Client: The most distinctive residue on this target is a methionine in a loop, a greasy side chain set between two acids. The target is a DUF4258 domain-containing protein from Hydrogenophilales, and the binder is a nanobody, a single antibody domain that usually grips through three variable loops, CDR1 to CDR3.
Target sequence: MIGRDMAKSSKKQIEQQIRERALNTANILLTDHARKRMRERRITLAVVYDVLRKGILVREPEPGLRHEALECRMERYVEGRDIAVVVAFEMDTTGLPVITVMDI
Starting nanobody: QVQLQESGGGLVQAGGSLRLSCAASGRTSGLSQMAWFRQTPGKEREFVAAISMGSGNTLYADSVKGRLTISRGNAKNTVSLQMNVLKPDDTAVYYCAAIVRRDPDLLIYWGQGTQVTVSS

Modelled complex:
Amino acid sequence: MIGRDMAKSSKKQIEQQIRERALNTANILLTDHARKRMRERRITLAVVYDVLRKGILVREPEPGLRHEALECRMERYVEGRDIAVVVAFEMDTTGLPVITVMDI
Amino acid sequence: QVQLQESGGGLVQAGGSLRLSCAASGRTSGLSQMAWFRQTPGKEREFVAAISMGSGNTLYADSVKGRLTISRGNAKNTVSLQMNVLKPDDTAVYYCAAIVRRDPDLLIYWGQGTQVTVSS
């Protein structure tokens, strides 16, 4: 594609932005719910970082059950598990609030 | 509290165009993004497009790329959705959404929806 196109598919653009933001751990903001889910599922911060940095965004952004903004689910096979990390995505910020984590 | 009012829905023939508008009012401090979702009976709401109210950067679902355009309106806290080359599959209730930062939370507020019907 020549140049920038504001109308292009956003899944690849969002995926790339999440990966880039996740390189700085200060951008990864764990909600209380996410921390609880990490304990319940025994998912470590190292795994969360790996999923956000190297995972894929398969689904379009969704409204979350907790009425979070645009929720984006990053997915990756890590340490014998298929893991998803859901973040609230915002275009003009570097923050990545982690909404929940799960085995898929 | 944020209130959203959609307008511009209606009936249009396939191949036609329609322009939706949405205005956010109330406690809009922290309004960061506005978006459109759509819903057909029996299915969950589907993302259509979003725009940053600060930068104007946009996001689009693959299914609407190239046909639908989200933009900020002339009035404060408004967005529009230009819908071109409409197909019967675009028939849905279209919901405006406002994403408002209330640190540490991001909250989403919804409009009541406007019906778009595309006849063949």
How does the nanobody meet that methionine?

Consultant: Counting sequentially along each chain, the methionine is the target's M91, between E90 and D92. The binder's Q33, S52 and L59 pack on it, and L59 also reaches the target's S10 and I14. Around them, the binder's S32 hydrogen-bonds E90, while S52 and S55 hydrogen-bond D92. CDR3 covers a second patch, where L106 packs on the target's A69 and E90, and I108 sits on H67. The structures are modelled, and the verdicts on binding come from a computational model that scores those predicted interfaces; nothing here is measured. This starting nanobody is the first template.

Client: Take a candidate with two mutations, L to D at position 59 in CDR2 and I to L at position 108 in CDR3. What happens?

Consultant: L59 packs on the target's S10, I14 and M91, and I108 packs on H67 and shares a backbone hydrogen bond with it. The candidate is predicted to impair binding greatly, so the template stays. The model finds no dependable placement for either new side chain. A charged aspartate probably suits greasy I14 and M91 poorly, but the pair cannot be separated.

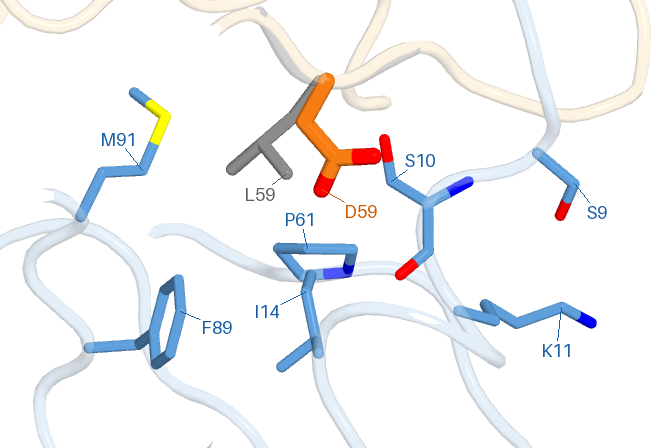
L to D at position 59, modelled on the template's pose, near the target's S10, I14 and M91; the old side chain is gray, the new one orange and the target's residues blue. Each close-up shows one of several predicted models, with close polar atoms joined by dashes; the text follows the consensus of the predictions, so the two can differ.

Client: What if position 59 stays greasy, with L to F alone?

Consultant: The leucine being replaced has the same contacts, S10, I14 and M91. This candidate, too, is predicted to diminish binding greatly, and the template is unchanged. No reliable contacts can be given for F59. Since phenylalanine is also greasy, its larger size is the likelier problem.

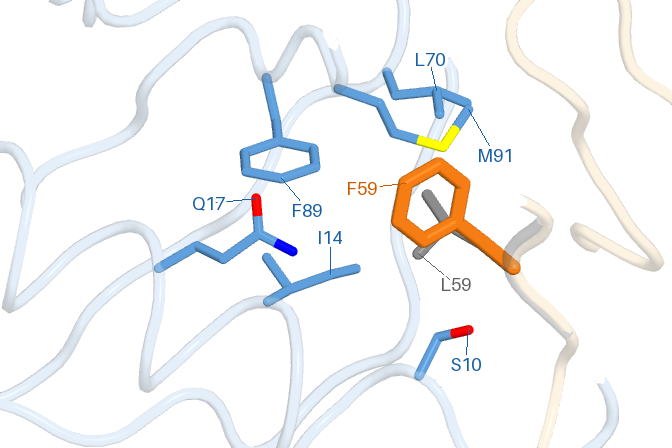
L to F at position 59, modelled on the template's pose, with the target's S10, I14 and M91.

Client: Then something closer to leucine's size: L to N at position 59?

Consultant: The same three target residues lose their leucine. Binding is again predicted to be greatly impaired, and the template stands. The model cannot settle N59 into a trustworthy position. Asparagine is polar, which probably serves I14 and M91 badly even at a similar size.

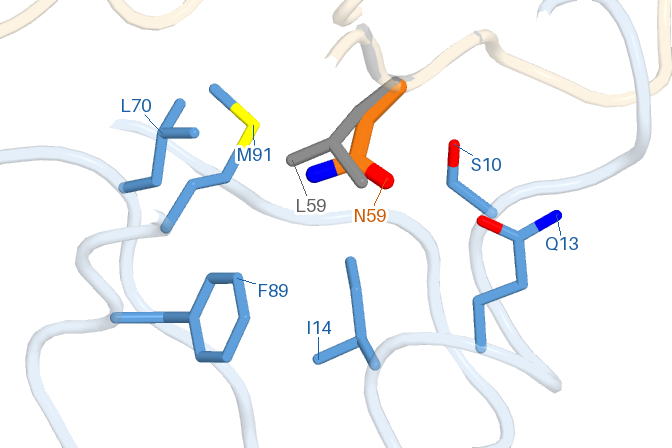
L to N at position 59, modelled on the template's pose, beside the target's S10, I14 and M91.

Client: Elsewhere in CDR2, how about I to M at position 51?

Consultant: I51 only grazes the target's M91. Even so, the mutation is predicted to impair binding, plainly though less drastically, and the template is kept. M51 has no well-defined contacts in the model, so they don't explain the drop.

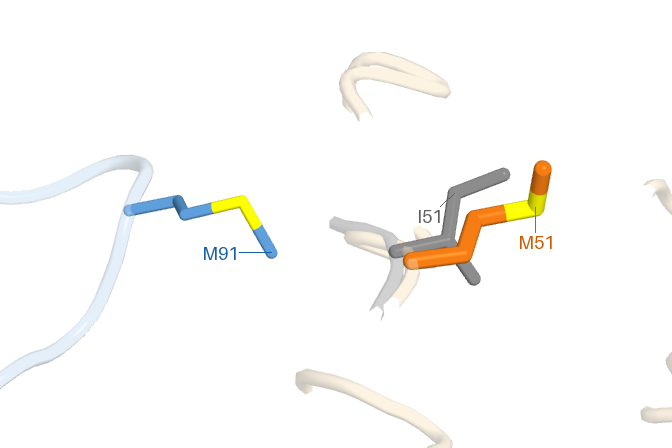
I to M at position 51, close to the target's M91.

Client: Now a double candidate in CDR2: S to Q at position 55 and L to K at position 59.

Consultant: S55 hydrogen-bonds the target's D92, and L59 packs on S10, I14 and M91. Together the mutations are predicted to diminish binding greatly, and the template remains. Neither new residue gets a confident placement. Lysine's charge is a likely poor match for the greasy contacts of L59, but the share due to Q55 is unknown.

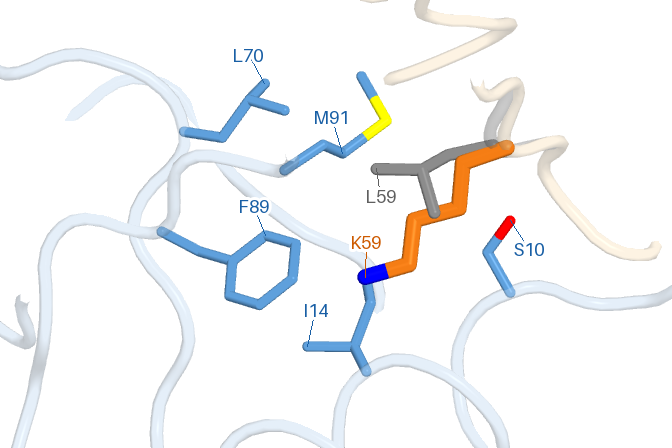
L to K at position 59, from the candidate that also carries S to Q at position 55, modelled on the template's pose near the target's S10, I14 and M91.

Client: Over in CDR3, consider L to Y at position 106 with L to R at position 107.

Consultant: L106 packs on the target's A69 and E90, while L107 hardly meets H67. This candidate is predicted to improve binding and becomes the template. Y106 keeps both contacts and R107 still makes only a light one. Nearby, I108 now also packs on P63, E68 and A69, although the binder's R101 loses its salt bridge with E90. Tyrosine, both aromatic and polar, plausibly suits a patch that pairs an alanine with an acid, but the gain belongs to the pair.

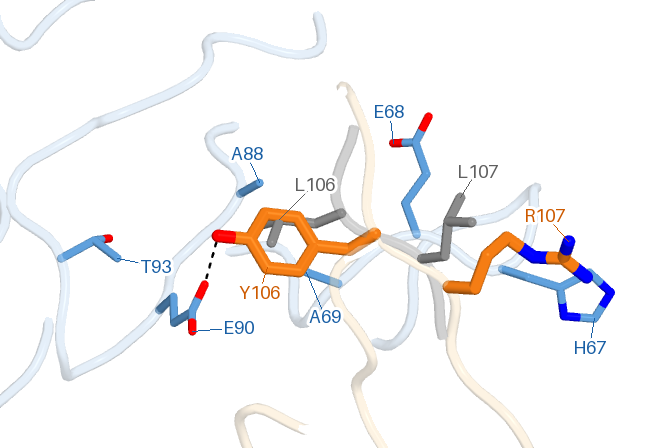
L to Y at position 106 and L to R at position 107, near the target's H67, A69 and E90.

Client: With I108 now touching more, what does I to K at position 108 do?

Consultant: In this template I108 packs on the target's P63, H67, E68 and A69, and shares a backbone hydrogen bond with H67. The mutation is predicted to impair binding greatly, so I108 stays. The model offers no firm contacts for K108. The likely cost is putting a charge where a greasy side chain had packed against P63 and A69; having E68 nearby does not appear to make up for it.

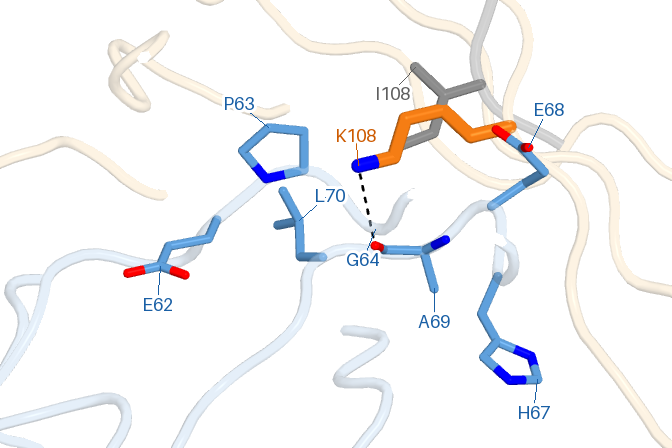
I to K at position 108, among the target's P63, H67, E68 and A69.

Client: In CDR1, could S to Y at position 32 make more of E90?

Consultant: S32 already hydrogen-bonds the target's E90. The larger residue is predicted to diminish binding greatly, and the template holds. Y32 has no dependable placement. Tyrosine can also hydrogen-bond, so its bulk is the more likely fault.

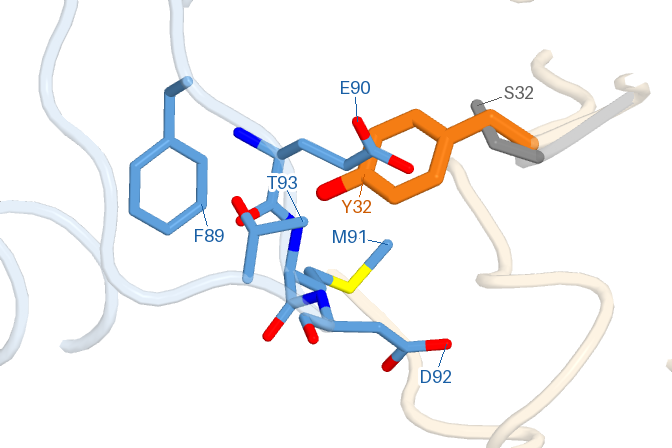
S to Y at position 32, modelled on the template's pose, facing the target's E90 and M91.

Client: Back at position 108, what about I to H?

Consultant: The isoleucine has the contacts described for the lysine candidate. Histidine is predicted to impair binding, though less severely than lysine, and the template is unchanged. Here the new contacts are clear: H108 packs on the target's H67, E68 and A69, keeps the backbone hydrogen bond with H67, and adds side-chain hydrogen bonds to the backbone of H67 and E68. It no longer packs on P63. Extra polar bonds apparently don't repay the loss of a greasy side chain.

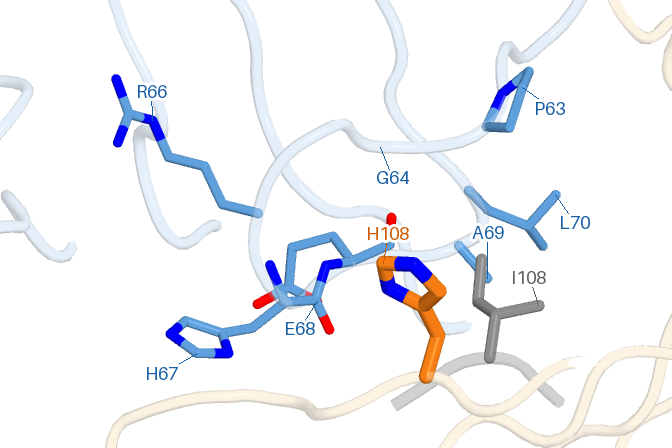
I to H at position 108, with the target's P63, H67, E68 and A69.

Client: And L to Y at position 59, in this newer template?

Consultant: L59 now packs on the target's I14 and M91. The candidate is predicted to diminish binding greatly, and L59 is retained. Y59 cannot be placed with confidence. As with phenylalanine, a large aromatic ring is probably too big here.

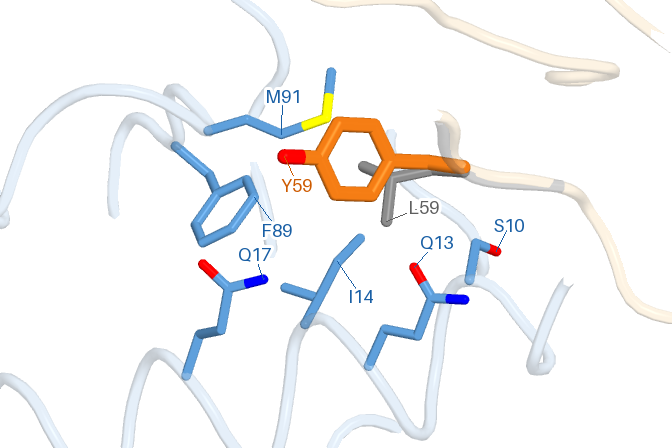
L to Y at position 59, modelled on the template's pose, near the target's I14 and M91.

Client: What does Q33 contribute? Try Q to G at position 33.

Consultant: Q33 packs on the target's E90 and M91. Removing its side chain is predicted to impair binding greatly, so the template keeps Q33. The model gives G33 no reliable contacts. Glycine has no side chain with which to cover M91, which probably accounts for much of the loss.

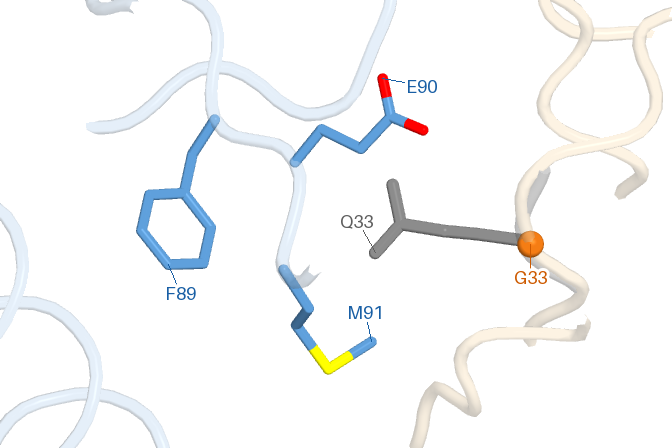
Q to G at position 33, modelled on the template's pose, opposite the target's E90 and M91.

Client: The same kind of trimming in CDR2, then: S to G at position 55?

Consultant: S55 bonds the target's D92 twice over, through its backbone and through its side chain. The mutation is predicted to boost binding, and this candidate becomes the template. G55 keeps the backbone hydrogen bond and gives up the other. Meanwhile the binder's N57 packs on M91 and hydrogen-bonds D92, and Q33 gains a hydrogen bond to the backbone of F89. A smaller residue may let these neighbours settle better.

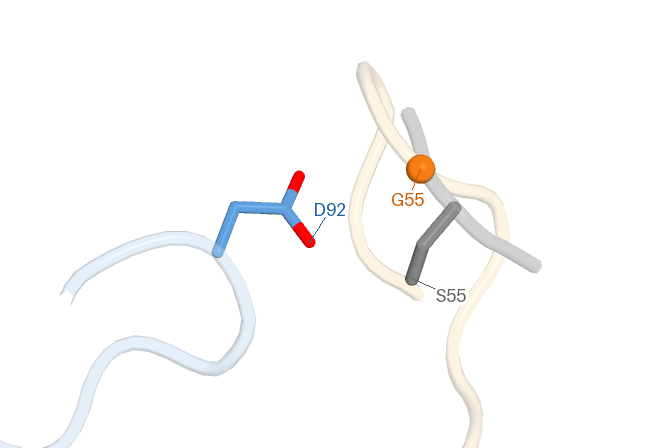
S to G at position 55, beside the target's D92.

Client: Position 108 again, now I to M?

Consultant: In the current template I108 packs on the target's P63, E68 and A69, with a backbone hydrogen bond to E68. Methionine is predicted to improve binding and is carried forward in the new template. M108 packs on P63, H67, E68 and A69 and keeps a backbone bond with E68. Elsewhere, the binder's L59 regains S10, while D62 loses contacts with S9 and S10. A long, flexible, greasy side chain plausibly covers this patch more fully.

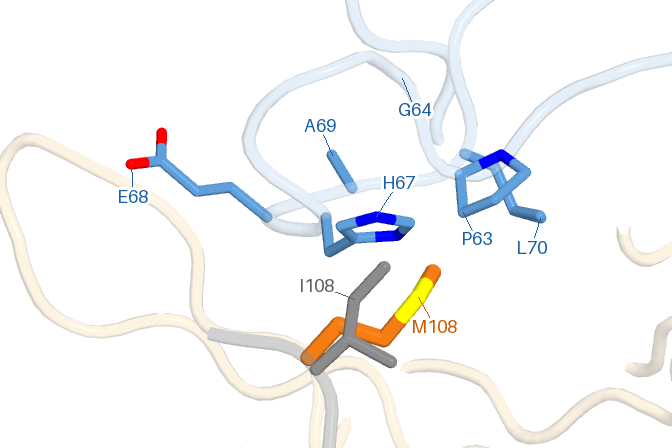
I to M at position 108, over the target's P63, H67, E68 and A69.

Client: D105 has no steady contact with the target. Does D to L at position 105 matter?

Consultant: It is predicted to boost binding, and the candidate becomes the template. L105 packs on the target's P97, a natural match of greasy surfaces and the likely source of the gain. The bonds to E90 also change hands: the binder's Q33 gains one, while R101 and Y106 lose theirs.

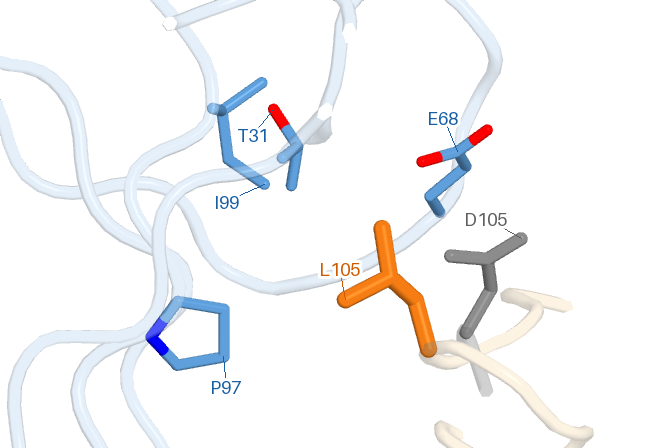
D to L at position 105, near the target's P97 and I99.

Client: R107 arrived as half of a pair. What does R to I at position 107 show?

Consultant: R107 only skims the target's H67 and E68. Replacing it is predicted to impair binding, so the arginine stays. I107 has no steady contact at all. Arginine's positive charge near acidic E68 may help a little, though such light contacts are thin evidence.

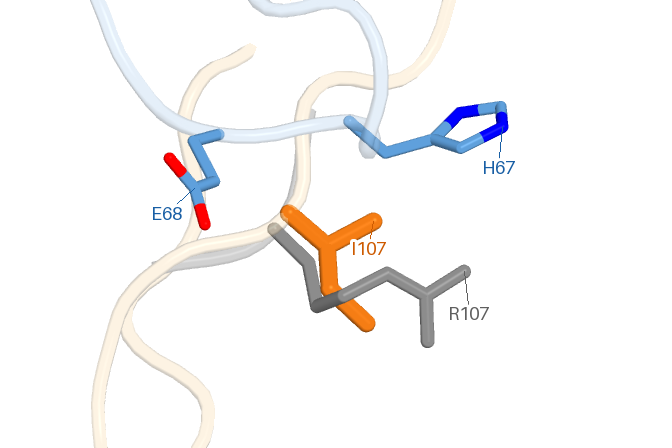
R to I at position 107, near the target's H67 and E68.

Client: N57 now works on both M91 and D92. What about N to D at position 57?

Consultant: N57 packs on the target's M91 and hydrogen-bonds D92. The aspartate is predicted to diminish binding greatly, and the template is kept. The whole pose shifts: D57 now forms a salt bridge with the target's R39 and a backbone hydrogen bond to R35. Like charges probably make D92 a poor neighbour for an aspartate.

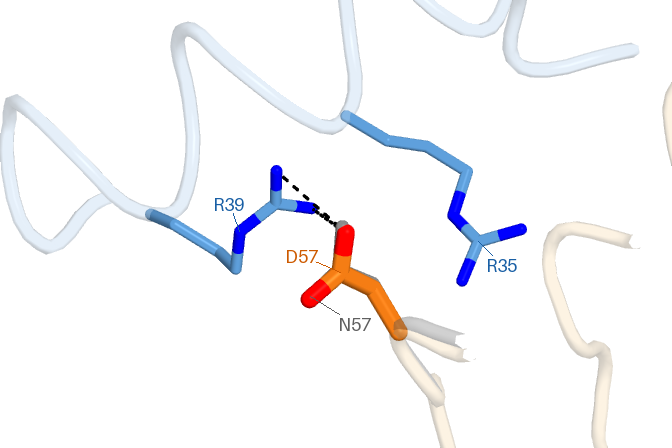
N to D at position 57, with the old binder laid onto the new pose, near the target's R35 and R39.

Client: Would an aromatic ring suit the CDR3 patch, with M to Y at position 108?

Consultant: M108 packs on the target's P63, H67, E68 and A69. Tyrosine there is predicted to impair binding greatly, leaving the template as it is. Y108 has no settled contacts. Its rigid bulk is a likely reason, given that flexible methionine fits.

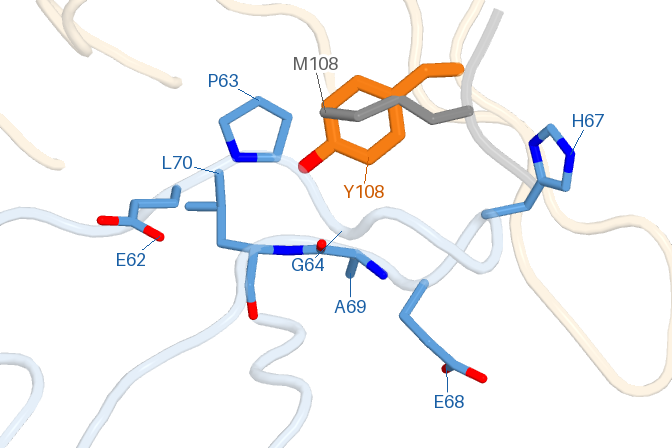
M to Y at position 108, around the target's P63, H67, E68 and A69.

Client: A subtle one: I to L at position 99, also in CDR3.

Consultant: I99 lightly touches the target's E68, L70 and E90. The mutation is predicted to diminish binding, and I99 is kept. L99 packs on A69, and R101 and Y106 regain their bonds to E90. Against that, Q33 loses its hydrogen bonds to F89 and E90, and Y106 no longer packs on A69. With gains and losses so mixed, the contacts don't settle the cause.

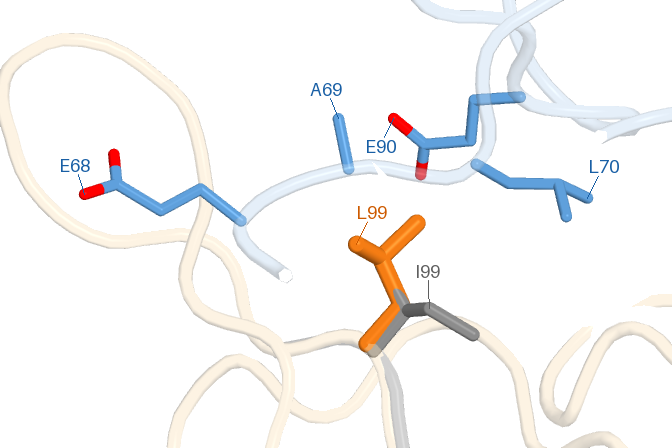
I to L at position 99, near the target's E68, A69, L70 and E90.

Client: And S to N at position 52, facing the methionine?

Consultant: S52 packs on the target's M91 and hydrogen-bonds D92. Asparagine is predicted to impair binding greatly, so the template stands. N52 gets no trustworthy placement. It is polar like serine, so its greater size is the likelier trouble.

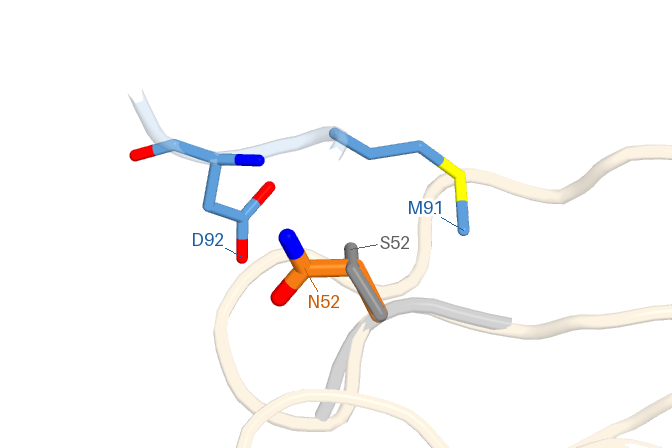
S to N at position 52, modelled on the template's pose, facing the target's M91 and D92.

Client: Which design is best overall, then?

Consultant: The template that came out of the D to L candidate at position 105. It differs from the starting nanobody by G55, L105, Y106, R107 and M108, and is predicted to bind far better, with a confident modelled interface.
Best design: QVQLQESGGGLVQAGGSLRLSCAASGRTSGLSQMAWFRQTPGKEREFVAAISMGGGNTLYADSVKGRLTISRGNAKNTVSLQMNVLKPDDTAVYYCAAIVRRDPLYRMYWGQGTQVTVSS

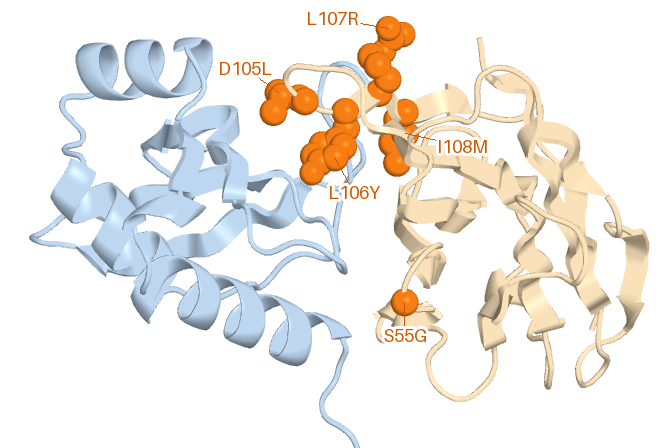
The whole complex, with the target in pale blue, the binder in pale orange, and the side chains that differ from the starting nanobody as orange spheres.

Client: So what does this target want from a binder?

Consultant: Around the target's M91, the predictions favor a close-fitting, mostly small set of side chains. Position 59 wants leucine: aromatic, polar and charged replacements all fare far worse, though aspartate and lysine were tried only alongside other mutations. Position 33 needs a real side chain, and glutamine serves. Positions 32 and 52 favor serine over the bulkier residues tried. Near D92, position 55 does well as glycine, while position 57 favors neutral asparagine over aspartate.

On the CDR3 side, position 108 wants a flexible, greasy side chain. Methionine is favored over isoleucine, while lysine, histidine and tyrosine all do worse. Leucine at position 105 adds a greasy contact with P97. Tyrosine at 106 and arginine at 107 came in together, so their shares are uncertain, although isoleucine at 107 does worse than arginine. Isoleucine is best left alone at 51 and 99, for reasons the contacts leave open.

What to avoid, then, is bulk in the tight spots around M91, a negative charge beside D92, and polar or charged groups where a greasy side chain already packs. Whether any of these designs truly binds remains unknown.